# Reading a Charged and Greasy Groove: Redesigning a Binder for an Arsenate Reductase-Related Protein

Let's start with Arg21. It is a long, positively charged side chain on a helix of our target, an arsenate reductase-related protein from Arcobacter, and it sits where two kinds of surface meet. On one side are more positive charges, Lys17 and Lys65. On the other is a greasy stretch made by Phe25, Leu107, Leu111 and Leu115.

Target sequence: MIPVIFYEKVGCVNNTKQKKRLKDFGFNVISTDLLKTNFSKNQLLNFFENKSIKECINPNAPLVKNKEIDLDNTSDEELLNLMISNPILIKRPLITIGTNKFCGFDLNKILDFKLRELR

Our binder is a 70-residue minibinder that lays two helices against this site.

Starting binder sequence: HFSPETQRDIRRADRIEREQGIIQGMITDYREAGGPDAPRRIRELNRKDERLDREFDRIMRRILRRMANQ

Predicted complex (target, then binder):
């Protein structure tokens, strides 16, 4: 069974549920603390795939809730710089399954991998 | 490739995930702000979150059962 690498915020209720859901689906889950991972811009872009940088912002991050970041007027390069400096800004979880990396709990991708395994 | 029924189930499950993210953000806001209503509001939000957990589990069992039978 292919392991799932699950980048979480320790103590996050939703990440804990998502991790349990992956285990219930039958995946071998290896979790890593997202806030202590030093990502390069290229590494993050691999997780973001075809999604815009704004789609991969954590809407619950304090800088976003407090409107300290003007998402409409901040360039992609500046947003990436902010995410590197403030990993709490990155939408969680980041997931690796095999060679696939993606941002968010993408059930379509996750279940597609499960379907191929059951075959 | 998923059937139309399974695609609809996945879309509903995705909406549940999104709603639960919003709920946890609201719970955090009430905890940090405090106030006399915060405990009641947090209980209400937790009850909604638990109902969503049950719906998610029902949907997911249905999806996985269909996949195992294909």
């Amino acid at each position: 069974m292919i392991p799932v690498i699950f980048y979480e915020k320790v103590g996050c209720v939703n990440n804990t549920k998502q991790k349990k859901r992956l285990k219930d689906f039958g995946f071998n889950v290896i979790s890593t603390d997202l806030l202590k991972t030093n990502f390069s811009k290229n590494q993050l872009l691999n997780f973001f795939e075809n999604k815009s940088i704004k789609e991969c912002i954590n809407p619950n991050a304090p800088l976003v809730k407090n409107k300290e970041i003007d998402l409409d007027n901040t360039s992609d390069e500046e947003l990436l710089n902010l995410m590197i400096s403030n990993p709490i800004l990155i939408k969680r979880p980041l997931i690796t399954i095999g060679t696939n990396k993606f941002c968010g709990f993408d059930l379509n991708k996750i279940l597609d991998f499960k379907l191929r395994e059951l075959r | 490739h998923f059937s139309p029924e399974t695609q609809r189930d996945i879309r509903r499950a995705d909406r549940i995930e999104r709603e639960q993210g919003i709920i946890q953000g609201m719970i955090t806001d009430y905890r940090e702000a405090g106030g006399p209503d915060a405990p009641r509001r947090i209980r209400e939000l937790n009850r909604k979150d638990e109902r969503l957990d049950r719906e998610f589990d029902r949907i997911m069992r249905r999806i996985l059962r269909r996949m195992a039978n294909q």

In the starting design, the binder's Glu17 and Asp53 both form salt bridges with Arg21, Asp49 pairs with Lys17, and Asp29 pairs with Lys65. Phe2, Ile10, Met60, Ile63, Leu64 and Met67 cover the greasy part. Structures and binding outcomes alike are computed, the outcomes from how the predicted interfaces score; nothing here is measured. At each step, the parent is the best design so far.

## Met60Asp and Ala68His

Both changes are on the binder's second helix, position 60 facing the greasy stretch and position 68 near the end. Together they seem to diminish predicted affinity, and by a wide margin. In the parent, Met60 rests against Phe25, Leu107 and Leu111. Asp60 keeps only Phe25 and brings its negative charge close to the target's Asp24. Nearby, the binder's Asp14 loses Leu107. His68 finds no lasting partner. Repulsion between the two acids, plus the lost greasy contact, plausibly explains the drop. The parent stays as it was.

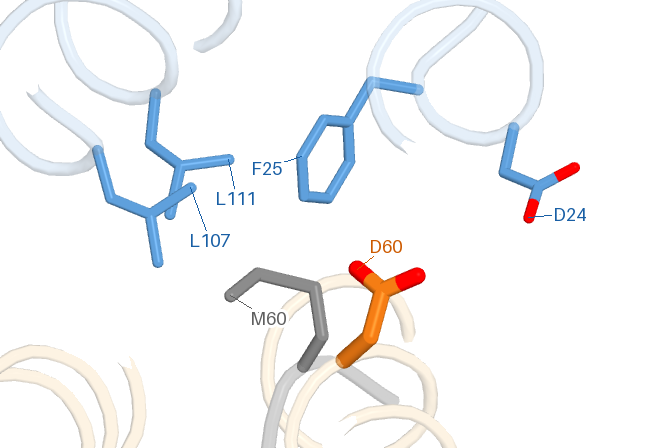
Met60Asp, with the old side chain in gray, the new one in orange, and the target's Asp24, Phe25, Leu107 and Leu111 in blue. These views use one predicted model apiece and draw its polar contacts as dashes; only those that persist from model to model count as bonds in the text.

## Asp14Gln and Phe56His

Position 14 is on the first helix, beside the target's Leu107; position 56 is on the second, over Arg21. The variant probably binds more strongly, a plain gain in the predictions. Asp14 only lies against Leu107, whereas the side chain of Gln14 hydrogen-bonds to the backbone of Phe105 and Leu107. Phe56 touches Arg21, Phe25 and Leu107; His56 keeps Arg21 alone. Gln24 also gives up its contact with Asn14. The new hydrogen bonds may outweigh those losses, but the two changes came together, so neither earns the credit. Both carry forward into the new parent.

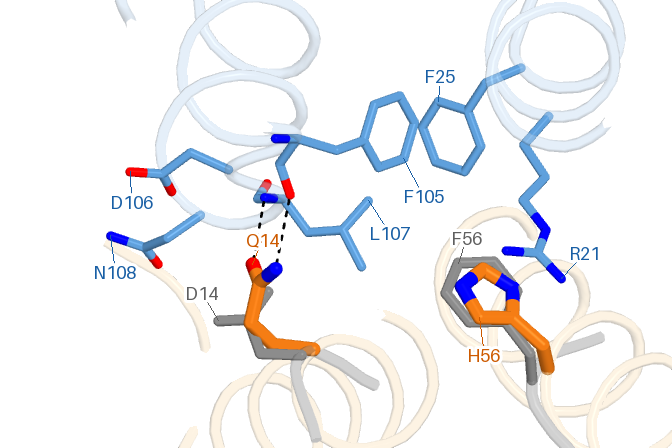
Asp14Gln and Phe56His, with the target's Arg21, Phe25, Phe105, Asp106, Leu107 and Asn108.

## Ile10Arg, Ile63Met and Leu64Asn

Three greasy positions change here, one on the first helix and two on the second. In the event of these changes, predicted affinity for the target will probably decrease, and by a lot. In the parent, Ile10 sits against Leu107, Asn108 and Leu111, Ile63 against Leu111, and Leu64 against Phe25. The model finds no trustworthy arrangement for the variant, so its new contacts can't be read. Placing a charge and a polar amide where the target offers mostly grease is a likely part of the trouble. The parent is kept.

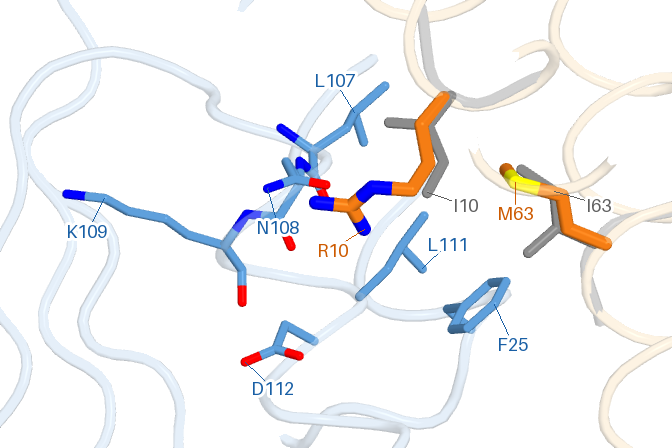
Ile10Arg and Ile63Met, the variant laid onto the parent's pose, with the target's Phe25, Leu107, Asn108, Lys109, Leu111 and Asp112.

## Gln20Val, Gly25Glu and Asp49Gln

Positions 20 and 25 are on the first helix, and 49 is on the second, opposite Lys17. Following these changes, this binder is expected to bind the target far less tightly. The parent's Gln20 bonds through its backbone to Asn14 and through its side chain to Arg21. Gly25 reaches Lys65 through its backbone, and Asp49 holds Lys17 in a salt bridge. Again the modelled pose is too uncertain to show what replaces them. Losing the negative charge opposite Lys17 probably hurts, though three changes at once hide each one's share. The parent stands.

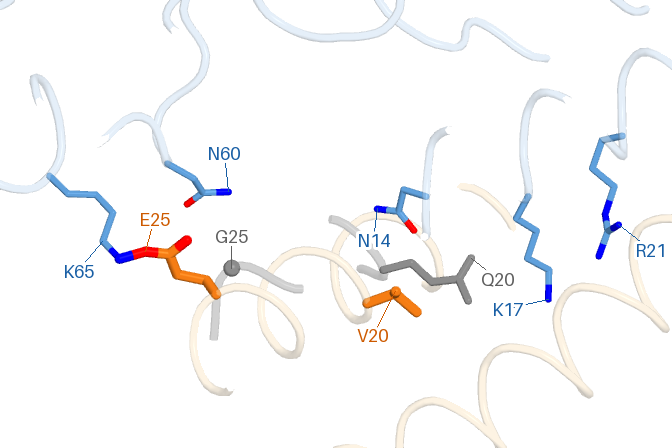
Gln20Val and Gly25Glu, with the target's Asn14, Lys17, Arg21, Asn60 and Lys65.

## Gln20Asn and Gly21Glu

These neighbors are on the first helix, close to the target's Asn14 and Asn60. If you make both changes in this binder, predicted binding stays put. Asn20 keeps both of Gln20's bonds, the backbone one to Asn14 and the side-chain one to Arg21. Glu21 keeps the glycine's backbone bond to Asn60, and adds contact with Pro59. Asparagine carries the same amide as glutamine on a shorter chain, which fits the level result. With no gain, neither change is adopted.

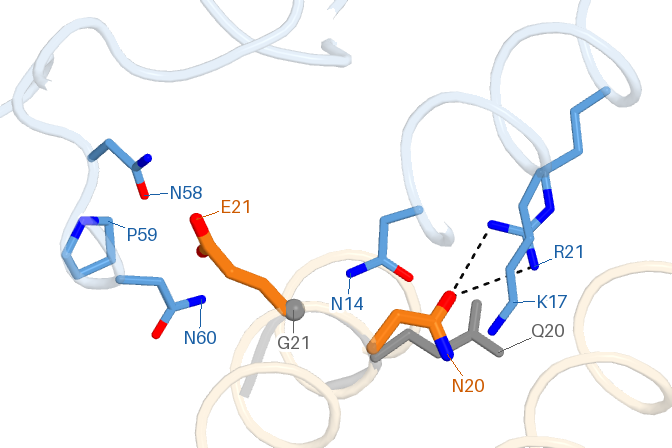
Gln20Asn and Gly21Glu, with the target's Asn14, Lys17, Arg21, Asn58, Pro59 and Asn60.

## Gln24Met and Asp29Glu

Both positions are on the first helix: 24 lies by Val13, and 29 faces Lys65. The pair seems to diminish predicted affinity sharply. Met24 keeps Val13 and adds Asn14. Glu29, though, hardly meets Lys65, where Asp29 had a salt bridge. The backbone bonds from Gly21 to Asn60 and from Gly25 to Lys65 vanish too. Glutamate has aspartate's charge on a longer side chain, so length may matter at 29. The parent remains in place.

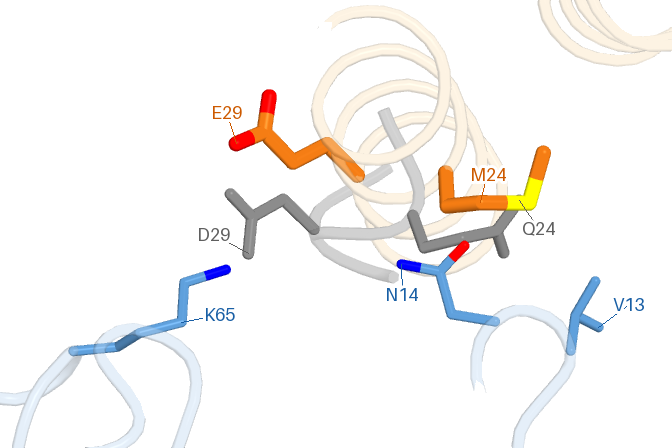
Gln24Met and Asp29Glu, with the target's Val13, Asn14 and Lys65.

## Gln14Trp, Glu17Arg and Gln24Tyr

All three changes fall on the first helix, along the face that meets the target. The variant probably binds much less strongly, by prediction. In the parent, Gln14 bonds to the backbone of Phe105 and Leu107. Glu17 hydrogen-bonds to Gln18, forms a salt bridge with Arg21 and touches Phe105, while Gln24 leans on Val13. The variant's pose can't be trusted, so the fate of these contacts is unknown. The clearest suspect is Glu17Arg, which sets a positive charge toward Arg21, where like charges repel. None of the three is carried forward.

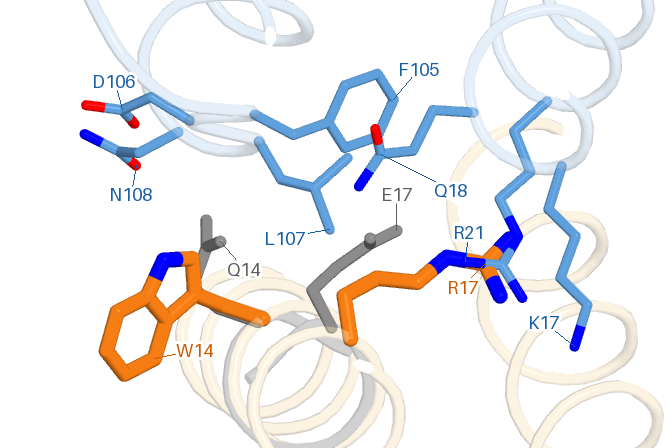
Gln14Trp and Glu17Arg, the variant laid onto the parent's pose, with the target's Lys17, Gln18, Arg21, Phe105, Asp106, Leu107 and Asn108.

## Phe2Tyr and His56Asn

Position 2 is in the binder's opening loop, against Leu111, Asp112 and Leu115; position 56 is over Arg21. In the event of both changes, predicted affinity will probably decrease, again by a wide margin. Tyr2 gains hydrogen bonds to Asp112, to its side chain and its backbone, but loses Leu115. Asn56 still touches Arg21. Elsewhere, Met67 picks up Leu111, Ile10 lets go of Leu107 and Asn108, and Gln20 loses its bond to Arg21. The lost contacts may cost more than the new polar ones return. The parent is unchanged.

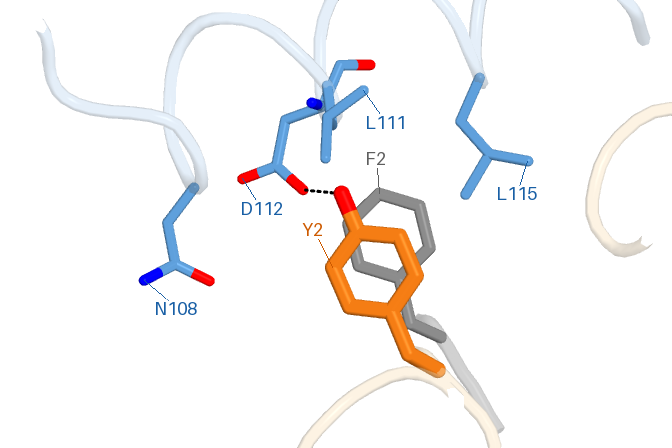
Phe2Tyr, with the target's Asn108, Leu111, Asp112 and Leu115.

## Gln14Arg and Gly21His

We return to two first-helix positions, 14 beside Phe105 and Leu107, and 21 beside Asn60. Following these changes, this binder is predicted to bind the target far less tightly. The parent's Gln14 side chain bonds to the target's backbone, and Gly21 bonds to Asn60 through its own. No dependable pose emerges for the variant, so the contacts can't say which change does the harm. Size alone is a poor explanation at 21, since Glu21 was tolerated earlier. The parent holds.

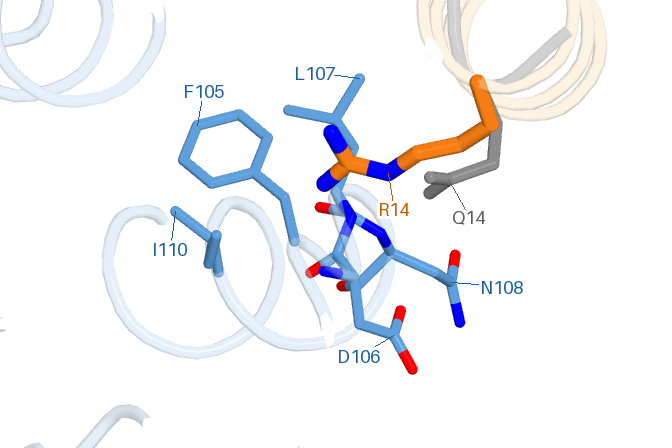
Gln14Arg, the variant laid onto the parent's pose, with the target's Phe105, Asp106, Leu107, Asn108 and Ile110.

## Asp53Leu and His56Leu

Here two second-helix residues near Lys17 and Arg21 both become leucine. If you make these changes in this binder, predicted binding goes down, plainly though not drastically. Asp53 forms salt bridges with Lys17 and Arg21; Leu53 merely touches Lys17. Leu56 still touches Arg21. The interface rearranges: Asp57 now pairs with Arg21, Met60 meets it as well, and Met67 reaches Leu111. Against that, Glu17 and Gln20 lose their bonds to Arg21. An uncharged side chain can't replace the aspartate's pairing, and the rescue by Asp57 is probably incomplete. The parent stays.

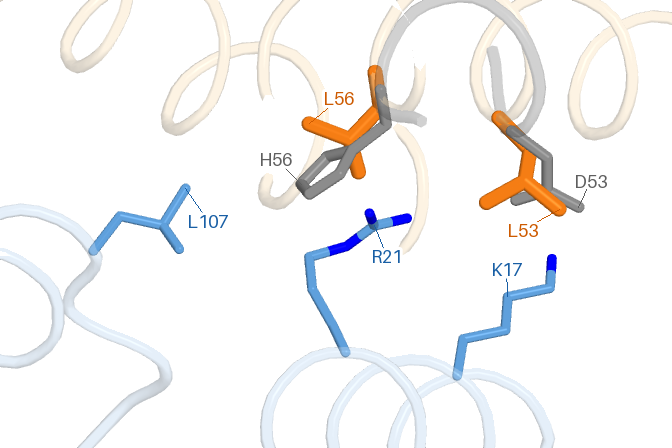
Asp53Leu and His56Leu, with the target's Lys17, Arg21 and Leu107.

## Gly21Lys, Leu64Thr and Met67Ala

One change is on the first helix by Asn60, and two are on the greasy face of the second. The trio seems to diminish affinity greatly in the predictions. In the parent, Leu64 covers Phe25, and Met67 spans Phe25, Lys114, Leu115 and Leu118. Gly21 gives its backbone bond to Asn60. The variant has no reliable pose to compare. Threonine and alanine both offer less greasy surface than the residues they replace, a reasonable but unproven cause. Nothing is adopted.

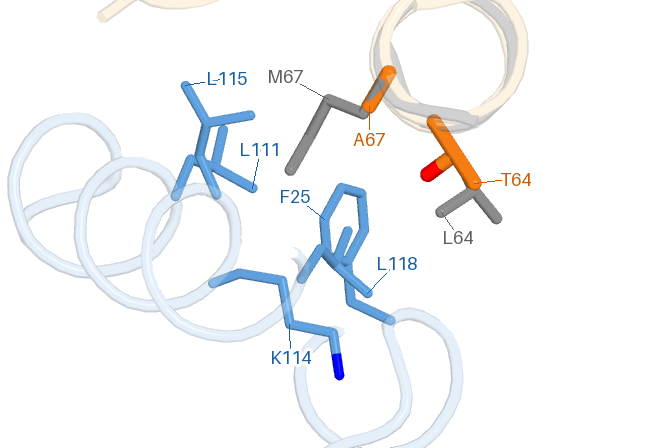
Leu64Thr and Met67Ala, the variant laid onto the parent's pose, with the target's Phe25, Leu111, Lys114, Leu115 and Leu118.

## His1Trp and Ile63Thr

Position 1 begins the opening loop, and 63 is on the second helix near Leu111. The variant probably binds about as strongly as the parent, by prediction. His1 makes only slight contact with Leu115; Trp1 is just as light there and grazes Arg119. Ile63 rests on Leu111, while Thr63 only skims it. Position 63 may therefore carry little of the load, unless Trp1 quietly compensates. With nothing gained, the parent is kept.

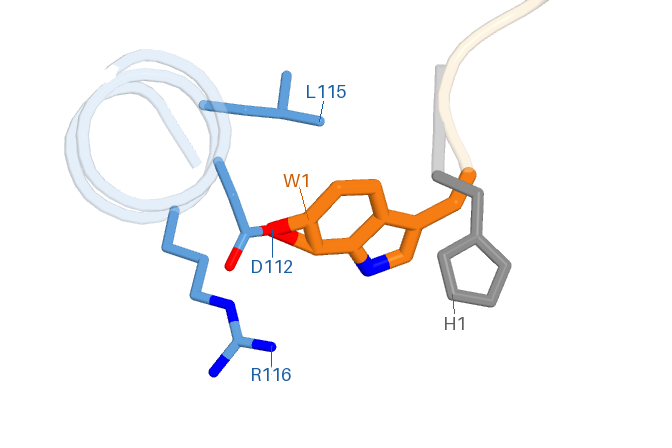
His1Trp, with the target's Asp112, Leu115 and Arg116.

## Gly21Glu, Gly35Thr and Ala68Arg

Position 21 is by Asn60, 35 is in the loop between the helices, and 68 is near the end of the second helix. In the event of these changes, predicted affinity for the target will probably increase, a plain step up. Glu21 keeps the backbone bond to Asn60. Neither Thr35 nor Arg68 has a steady contact with the target, and nor did the residues they replace. The contacts leave this gain unexplained, and Gly21Glu made no difference when paired with Gln20Asn. All three changes carry forward into the new parent.

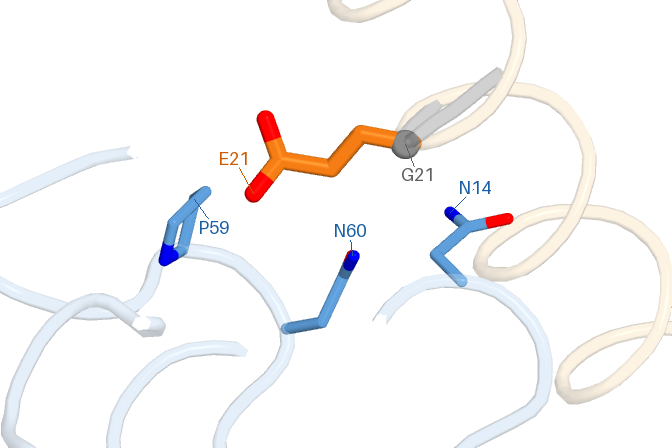
Gly21Glu, with the target's Asn14, Pro59 and Asn60.

## Ala13Lys, Gln14Lys and Gln20Asn

All three are on the first helix, the first two beside Leu107. Following these changes, this binder is expected to bind the target much less tightly. Ala13 only brushes Leu107, Gln14 bonds to the backbone of Phe105 and Leu107, and Gln20 serves Asn14 and Arg21. The variant's pose is too uncertain to interpret. Asn20 was tolerated earlier, so suspicion falls on the two lysines, whose charges suit greasy Leu107 poorly. The parent stays.

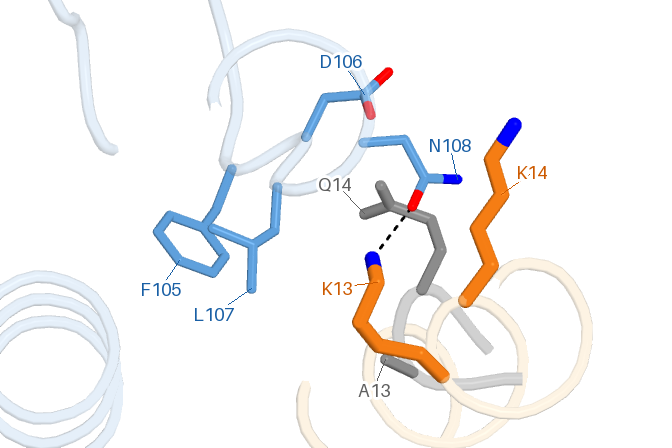
Ala13Lys and Gln14Lys, with the target's Phe105, Asp106, Leu107 and Asn108.

## Asp49Ser and Leu64His

Both changes are on the second helix, 49 facing Lys17 and 64 facing Phe25. If you make them in this binder, predicted binding goes down a long way. Ser49 trades the salt bridge with Lys17 for a hydrogen bond, and His64 still lies against Phe25. Over at Arg21, the salt bridge from Glu17 and the hydrogen bond from Gln20 both disappear. Serine has no charge to offer Lys17, which probably contributes. The parent is retained.

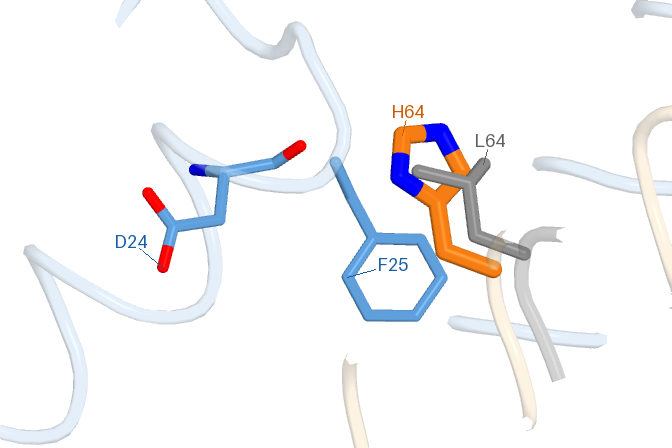
Leu64His, with the target's Asp24 and Phe25.

## His1Met, Ala13Ile and Gly25Asn

One change is in the opening loop and two are on the first helix, with 25 close to Lys65. Together they seem to diminish predicted affinity by a wide margin. Met1 has no steady contact, but Ile13 settles against Leu107. Asn25 gives up the backbone bond to Lys65 and bonds to Asn60 instead. Gln20 gains Lys17 and His56 a hydrogen bond to Arg21, yet Phe2 loses Leu115, Ile10 loses Asn108, and Gln14 loses its bond to Phe105. Asp57 also comes near Asp24, where like charges should repel. The parent is not replaced.

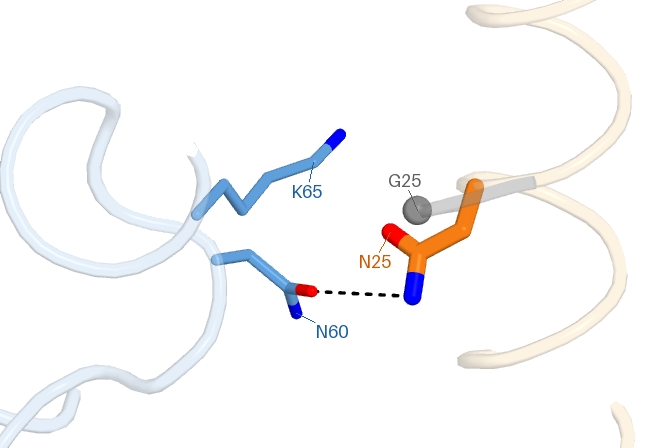
Gly25Asn, with the target's Asn60 and Lys65.

## The Design We End With

The best design overall is the parent we now hold. It carries Asp14Gln, Phe56His, Gly21Glu, Gly35Thr and Ala68Arg, and it is predicted to bind far better than the starting design.

Final binder sequence: HFSPETQRDIRRAQRIEREQEIIQGMITDYREAGTPDAPRRIRELNRKDERLDREHDRIMRRILRRMRNQ

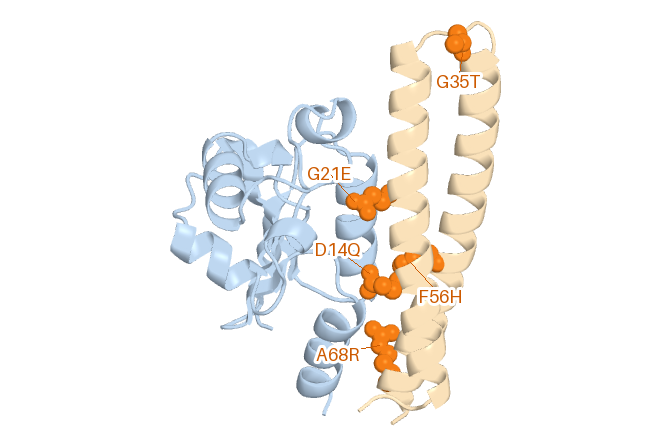
The whole final complex, target in pale blue and binder in pale orange, with the side chains that differ from the start as orange spheres.

## What This Target Wants from a Binder

The predictions favor a binder that respects both halves of the site. Toward Lys17, Arg21 and Lys65, they favor acids at 17, 49, 53 and 29. Every variant that removed one of the first three ranked lower, as did the one that lengthened Asp29, though always with other changes alongside.

Toward Phe25, Leu107, Leu111 and Leu115, they favor greasy side chains at 2, 10, 60, 64 and 67. Position 63 looks more forgiving, since threonine held level there beside Trp1.

Between these halves, Gln14 suits the exposed backbone at Phe105 and Leu107; tryptophan, arginine and lysine there all came in variants that fell far behind. An amide at 20 works, whether glutamine or asparagine. Gly25 is best left alone, and Glu21 is accepted where histidine and lysine came with losses. His56 remains the best choice seen over Arg21, although contact with Arg21 alone doesn't explain why, because asparagine and leucine keep it too.

What to avoid follows from charge and polarity: an extra acid near Asp24, a positive charge facing Arg21, and polar or shortened side chains over the greasy stretch. Most changes were tried in company, so treat these as predicted preferences, to be tested one at a time.